A leucine in a loop, flanked by an isoleucine and a glycine with an arginine just beyond, is the landmark of this site. The target is a T9SS type A sorting domain-containing protein from the Bacteroidota/Chlorobiota group, and the binder is a 64-residue, three-helix minibinder. Every structure and effect described here comes from prediction, and no binding was measured.

Target: MMKKHFFPLLLCTLLAAAISAEASAQTALRSGTAVAPAEFSLEQNYPNPFNPSTTVAFSLPVAAQVSIKVSDILGREVATVLNAPRAAGKHTVQFSAGNLPSGLYFYKIVATAGANTFSETKRMILTK

Starting binder: SDEMVAFYGDQLRRAIEDELRRGNPSRSIIENAHRTYDIIADGLSPRERRELSRLLARMEAYLQ

Folding the sequences together gives this model.
């Protein structure tokens, strides 16, 4: 659905869009390219639990400076997964635990685009 | 959030005990311990919650 109202397909606000929802779907199909994400997001790592490596995925609606850091159960920073600019789109990065002991860890994204800041924290479980 | 919650209670308890043994937990460590407790508390038994609450109170004494 995107949306349910086919009747307002006529399209009150979006009629003038050069690429309508229908055209955008065809563009994505033609290129195999995903449409840029509408929102910032941080995904749950996979695999979880992990040993010794896991993948963290996140989405950017616009280009941003991205920081992803890992903290232990008391919030002490134990690793930096990513600290770099990234273009709009979906991204993945790999994290390897190294010498960290088994347990609960937190990973936090901070994405800054101009005056806007997005942050989110999720949990991950290391099992050696 | 599954069967691993039991490990988190024990992990947090040990981490707090180690910080108390070291004798000067920083304000940020104390605040993070509370935040972690809030995250995992729903999966803890009432006994575990009481035990961790006592340890958190001991950490907070360093903020006085």
């Amino acid at each position: 659905m995107m949306k349910k109202h086919f009747f307002p397909l006529l399209l009150c606000t979006l009629l003038a869009a050069a690429i309508s929802a229908e055209a955008s779907a065809q563009t994505a199909l033609r290129s195999g390219t995903a449409v840029a994400p509408a929102e910032f997001s941080l995904e749950q790592n996979y695999p979880n639990p992990f040993n010794p490596s896991t993948t963290v995925a996140f989405s950017l609606p616009v280009a941003a400076q991205v920081s992803i850091k890992v903290s232990d159960i008391l919030g002490r920073e134990v690793a930096t997964v990513l600290n770099a600019p990234r273009a709009a789109g979906k991204h993945t990065v790999q994290f390897s635990a190294g010498n960290l002991p088994s347990g609960l860890y937190f990973y936090k994204i901070v994405a800054t685009a101009g005056a806007n800041t997005f942050s989110e924290t999720k949990r991950m479980i290391l099992t050696k | 959030s599954d069967e691993m919650v039991a490990f988190y209670g024990d992990q947090l308890r040990r981490a707090i005990e180690d910080e108390l043994r070291r004798g000067n937990p920083s304000r940020s460590i104390i605040e993070n311990a509370h935040r972690t407790y809030d995250i995992i508390a729903d999966g803890l038994s009432p006994r575990e919650r009481r035990e961790l609450s006592r340890l958190l109170a001991r950490m907070e004494a360093y903020l006085q």

The landmark is target L74, in a loop running from D72 to R76. Beside it lie S102 and strand residues including G103, L104 and I125. Binder helix 1 spans both areas, with M4 and Y8 on the strands and Q11, L12, A15 and E19 along the loop. Helix 2 meets the loop through I29, N32 and T36. Mutations always refer to the binder.

The first mutant combines M4A, A15P and N32L, and is expected to hurt badly. The binder has no reliable placement on the target. Alanine shortens the side chain on target I125, proline disrupts helical hydrogen bonding opposite L74, and leucine cannot replace the hydrogen bond from N32 to the L74 backbone. Any of these could be responsible.

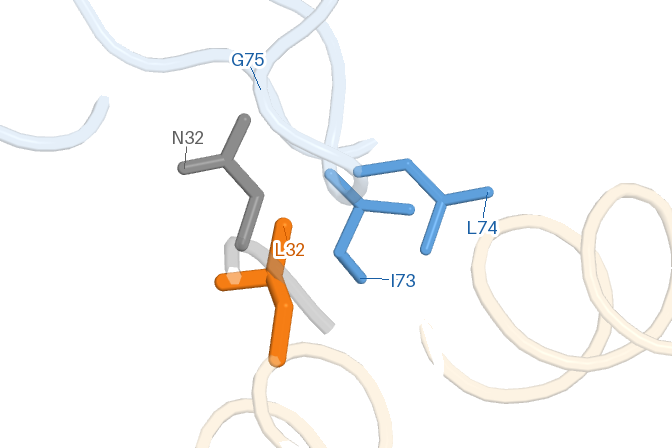
N32L beside target I73, L74 and G75, with the old side chain gray, the new one orange and target residues blue. Only one of the repeated predictions is pictured each time, with dashes for its possible hydrogen bonds; the text goes by what most predictions agree on, which may be fewer bonds.

I39L alone is expected to make no real difference. On helix 2, the isoleucine rests against target F106 and R123, while the leucine keeps only F106. The R123 contact seems to matter little, and the starting design stays.

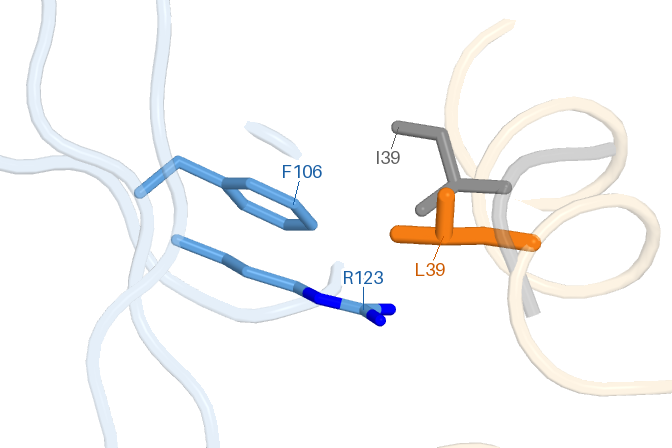
I39L with target F106 and R123.

Together, Q11F, R22M, A33L and T36I are expected to hurt a great deal. The complex becomes uncertain. Binder Q11 and T36 hydrogen-bond to the target backbone at L104 and I73, which their nonpolar replacements cannot do. Removing the positive R22 from near target R76 should ease repulsion, but any benefit is hidden.

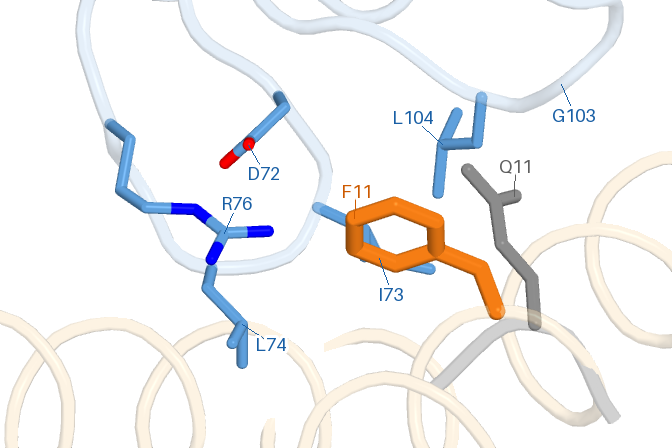
Q11F overlaid on the earlier pose, near target I73, G103 and L104.

With Y8R, L12Y, A15I and I40L, the prediction is again for serious harm. No dependable pose emerges. Arginine brings charge to the hydrophobic target pair L104 and I125, while larger side chains at 12 and 15 may crowd I73 and L74.

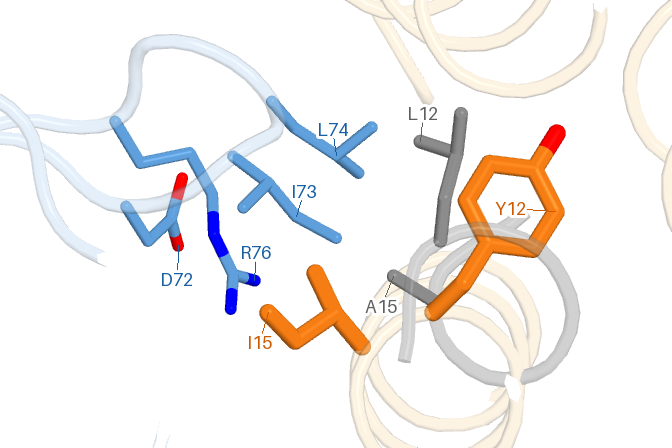
A15I and L12Y near target I73 and L74.

A15F by itself is expected to hurt severely. The alanine's methyl group sits against target L74, and with phenylalanine there the binder finds no convincing position. Helix 1 probably runs too close to the loop to admit a ring, however hydrophobic.

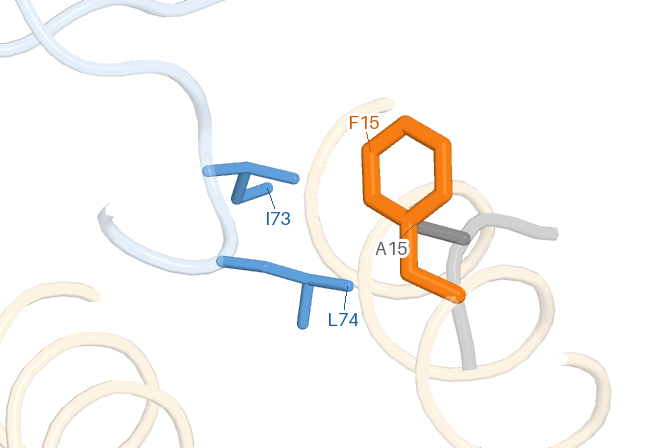
A15F beside target I73 and L74.

Swapping in M4L should leave binding much as it is, by the prediction. Leucine covers target I125 as methionine does, so either aliphatic side chain seems to serve. The mutation is not carried forward.

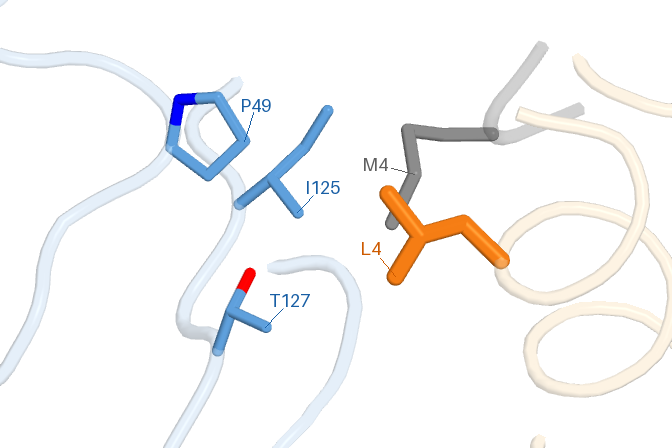
M4L with target P49, I125 and T127.

Combining M4L with L12M, E19L and A33D is expected to do major damage. The binding geometry is left unresolved. Since M4L is neutral alone, suspicion falls on the others. E19L removes the salt bridge to target R76, L12M alters the packing on I73, and A33D puts a charge near L74.

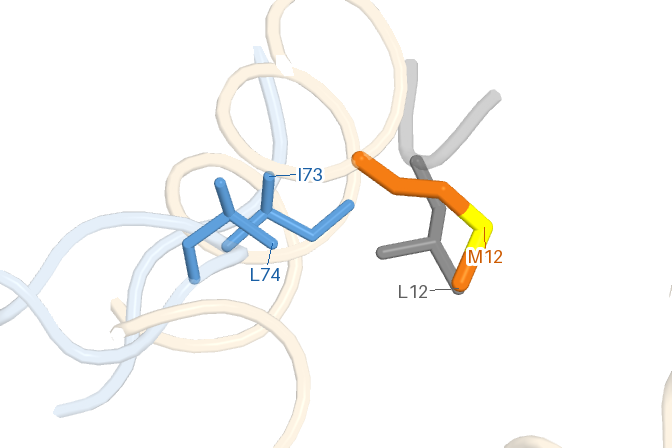
L12M overlaid on the earlier pose, near target I73 and L74.

Q11Y, A15V and R22N are expected to hurt heavily as a set. The binder cannot be placed with confidence. Tyrosine is unlikely to reproduce the glutamine's hydrogen bond to target L104, and valine adds branched bulk opposite L74.

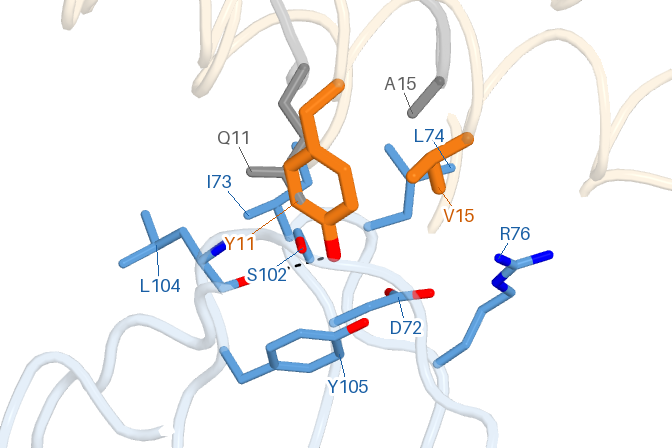
Q11Y and A15V near target I73, L74 and L104.

The single mutation A15K is expected to hurt. The contact of alanine with target L74 gives way to an uncertain pose. Lysine costs less than phenylalanine, perhaps because a flexible chain can bend away from the loop.

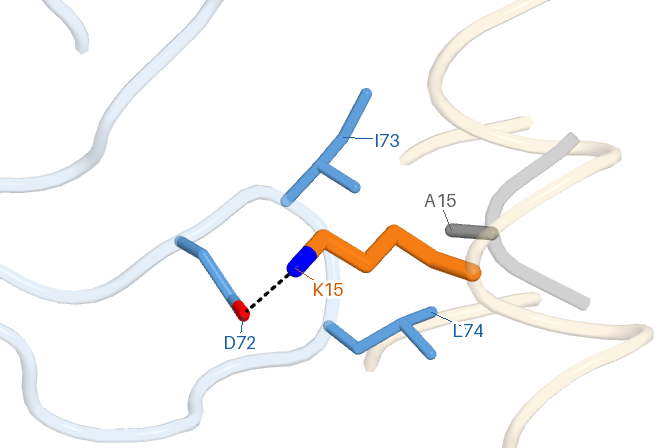
A15K beside target D72, I73 and L74.

Y8L, I39L and D42E together are expected to help greatly, and this mutant becomes the best design so far. Binder Y8 lies on target L104 and I125, whereas the smaller leucine lies on G103 and L104. Glycine has no side chain, so a compact neighbour may let the helix settle closer to the strand. L39 keeps the contacts with F106 and R123, and position 42 has no consistent contact before or after. Y8L is the likeliest contributor, though it is not tested alone.

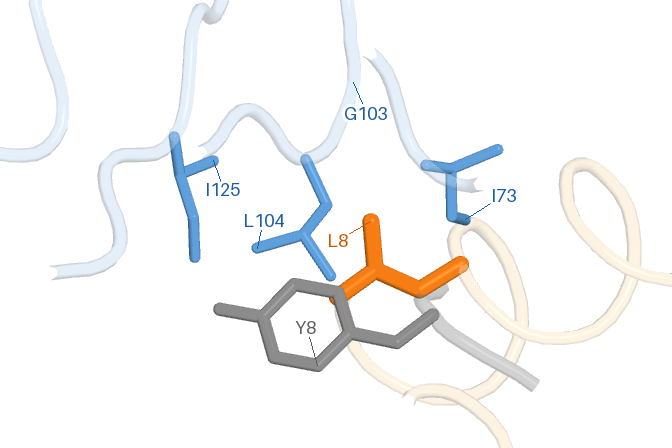
Y8L with target I73, G103, L104 and I125.

On that new background, L8T, E19K and T36V are expected to hurt sharply. The predicted arrangement is no longer trustworthy. Threonine offers less hydrophobic surface to target L104, lysine turns attraction to R76 into repulsion, and valine lacks the hydroxyl that bonds to the I73 backbone.

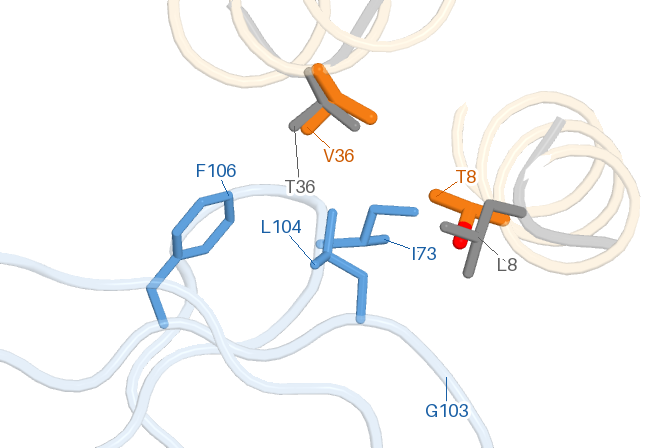
T36V and L8T overlaid on the earlier pose, near target I73, L104 and F106.

M4F, N32F and T36V are also expected to hurt a lot. Here the binder stays docked. F4 still meets target I125, F32 extends its reach to I73 and F106, and V36 picks up F106 as L39 loses it. However, the hydrogen bonds to the L74 and I73 backbone both disappear. Extra hydrophobic contact may be poor compensation for covering backbone groups without giving them a partner.

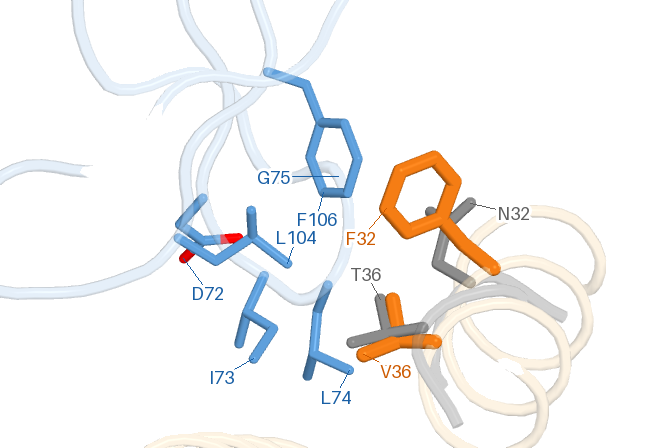
N32F and T36V near target I73, L74, G75 and F106.

F7L, made alone, is expected to help and is carried forward. The phenylalanine on helix 1 touches target S102, while leucine reaches G103 as well, suggesting a better fit to this shallow surface. Elsewhere, binder E19 gains packing against R76, L39 leaves F106, and T36 loses both its packing and its hydrogen bond with I73. That bond therefore looks dispensable.

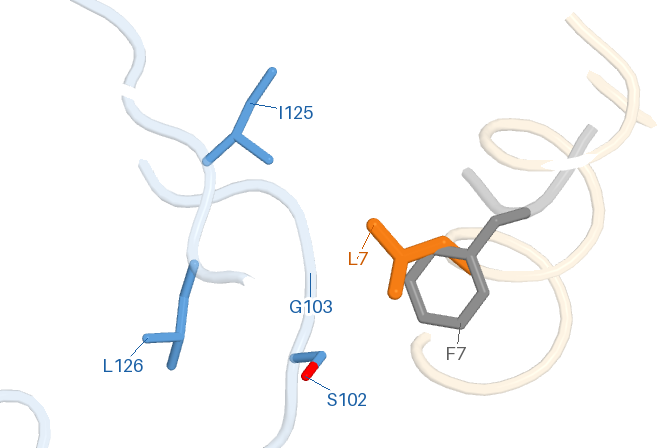
F7L with target S102, G103, I125 and L126.

Adding L7I, A15K, I29M and N32D is expected to hurt. Binder K15 forms a salt bridge with target D72, R22 comes to rest on R76, and M29 preserves the contacts with L74 and R76. Against that, I7 no longer reaches G103, position 15 loses a backbone hydrogen bond to R76, and aspartate cannot donate the hydrogen bond that N32 gives the L74 backbone. The new salt bridge apparently does not offset these losses.

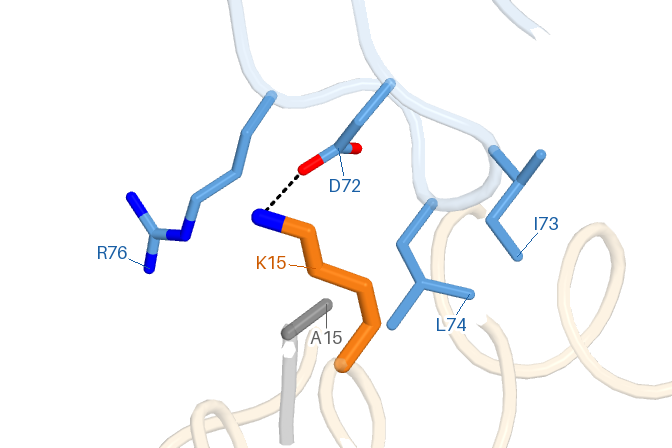
A15K near target D72, I73, L74 and R76.

For L7Y, R14V, E19Q and A33Y, the expectation is a large setback. No clear binding mode is found. Tyrosine returns a ring to the spot over target S102 and G103, and glutamine removes the charge that pairs with R76. Binder R14 and A33 only graze the target, so their part is harder to judge.

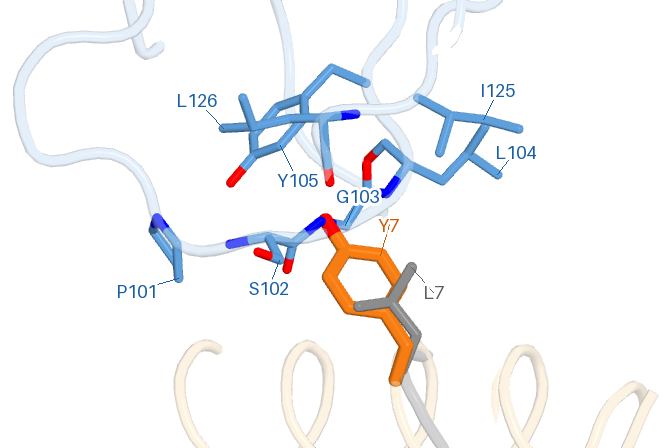
L7Y overlaid on the earlier pose, near target S102, G103 and L104.

L12I, R14E, E19P and R22N are expected to hurt markedly. The binder's position is again in doubt. Proline is a plausible cause, since it both removes the salt bridge to target R76 and strains helix 1, although the changed branching against I73 could contribute.

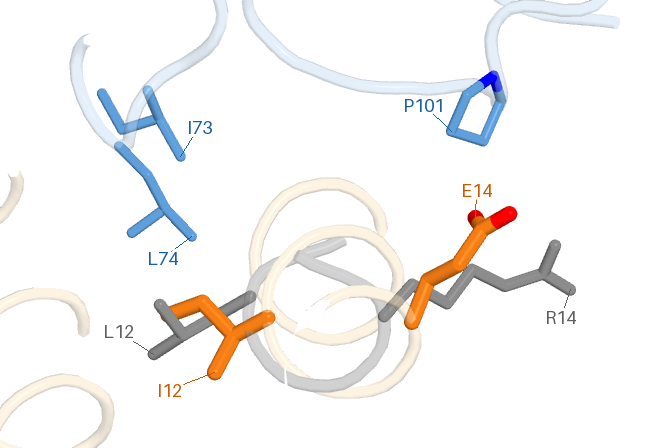
L12I and R14E with target I73, L74 and P101.

A steep loss is expected from L7A, Q11Y, A15W and A57P. The two proteins have no well-defined fit. Alanine withdraws packing from target S102 and G103, tyrosine replaces the amide bonded to L104, and tryptophan puts a very large ring against L74. Proline may also disturb helix 3.

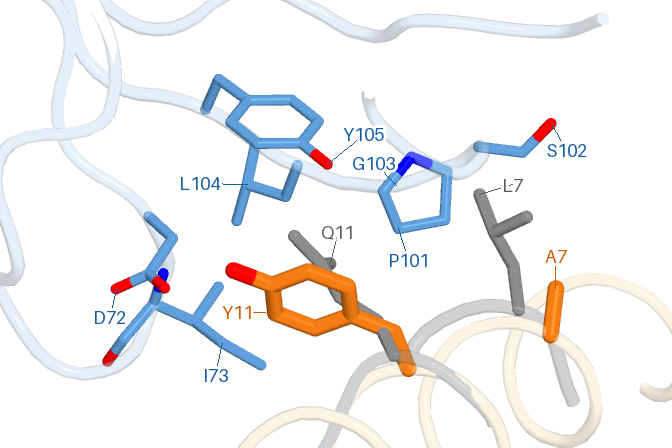
Q11Y and L7A overlaid on the earlier pose, near target I73, S102, G103 and L104.

G9A, E51T, S53R and A57D are expected to help, and all are kept. None of these positions, in helices 1 and 3, holds a lasting contact with the target before or after, so contacts do not explain the gain. Alanine favors a helix more than glycine does and may steady helix 1, but the credit cannot be divided.

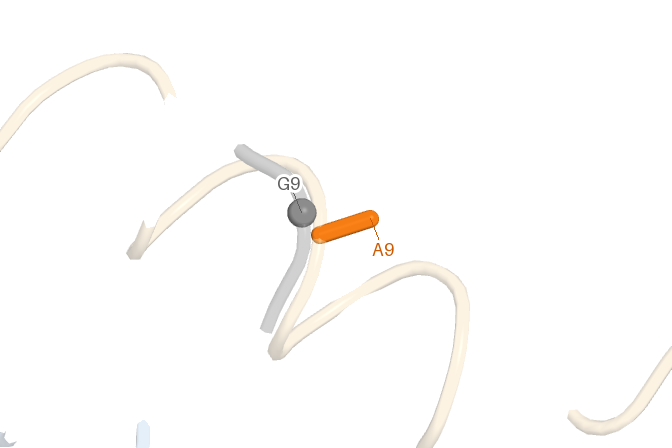
G9A, with no target residue close enough to be drawn.

That mutant is the best overall, carrying F7L, Y8L, G9A, I39L, D42E, E51T, S53R and A57D. Its interface is confidently modelled, and it is predicted to be far better than the start.

Final binder: SDEMVALLADQLRRAIEDELRRGNPSRSIIENAHRTYDLIAEGLSPRERRTLRRLLDRMEAYLQ

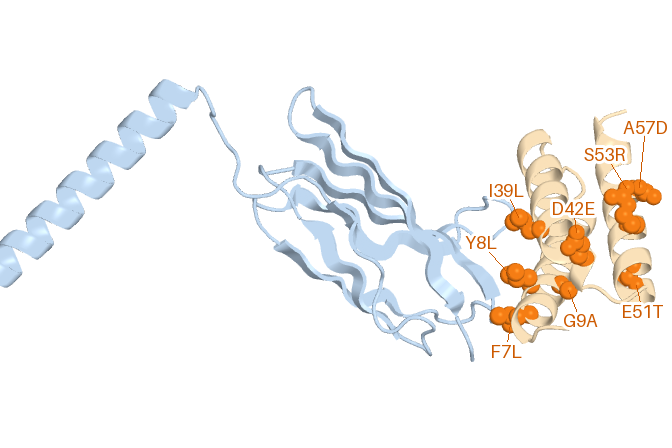
The final complex, with the target pale blue, the binder pale orange and side chains that differ from the start as orange spheres.

The predictions favor a binder that lies close to this target with modest aliphatic side chains. Over the strands, that means leucines at binder positions 7 and 8 against target S102, G103 and L104, and methionine or leucine at 4 against I125. Along the loop, the best design sets L12 and T36 on target I73, and A15 and I29 on L74. The evidence for keeping position 15 small is the most direct, since phenylalanine and lysine each hurt alone.

The favored polar groups are the amides of binder Q11 and N32, bonded to the target backbone at L104 and L74, and the acid of E19, paired with R76. Every mutant replacing one of them fares worse, though always alongside other mutations. Binder R22 remains near the like-charged R76, and its removal is never tested alone. The predictions argue for avoiding bulk at 15, aromatic rings over S102 and G103, proline in the binding helix, and hydrophobic replacements for these polar groups.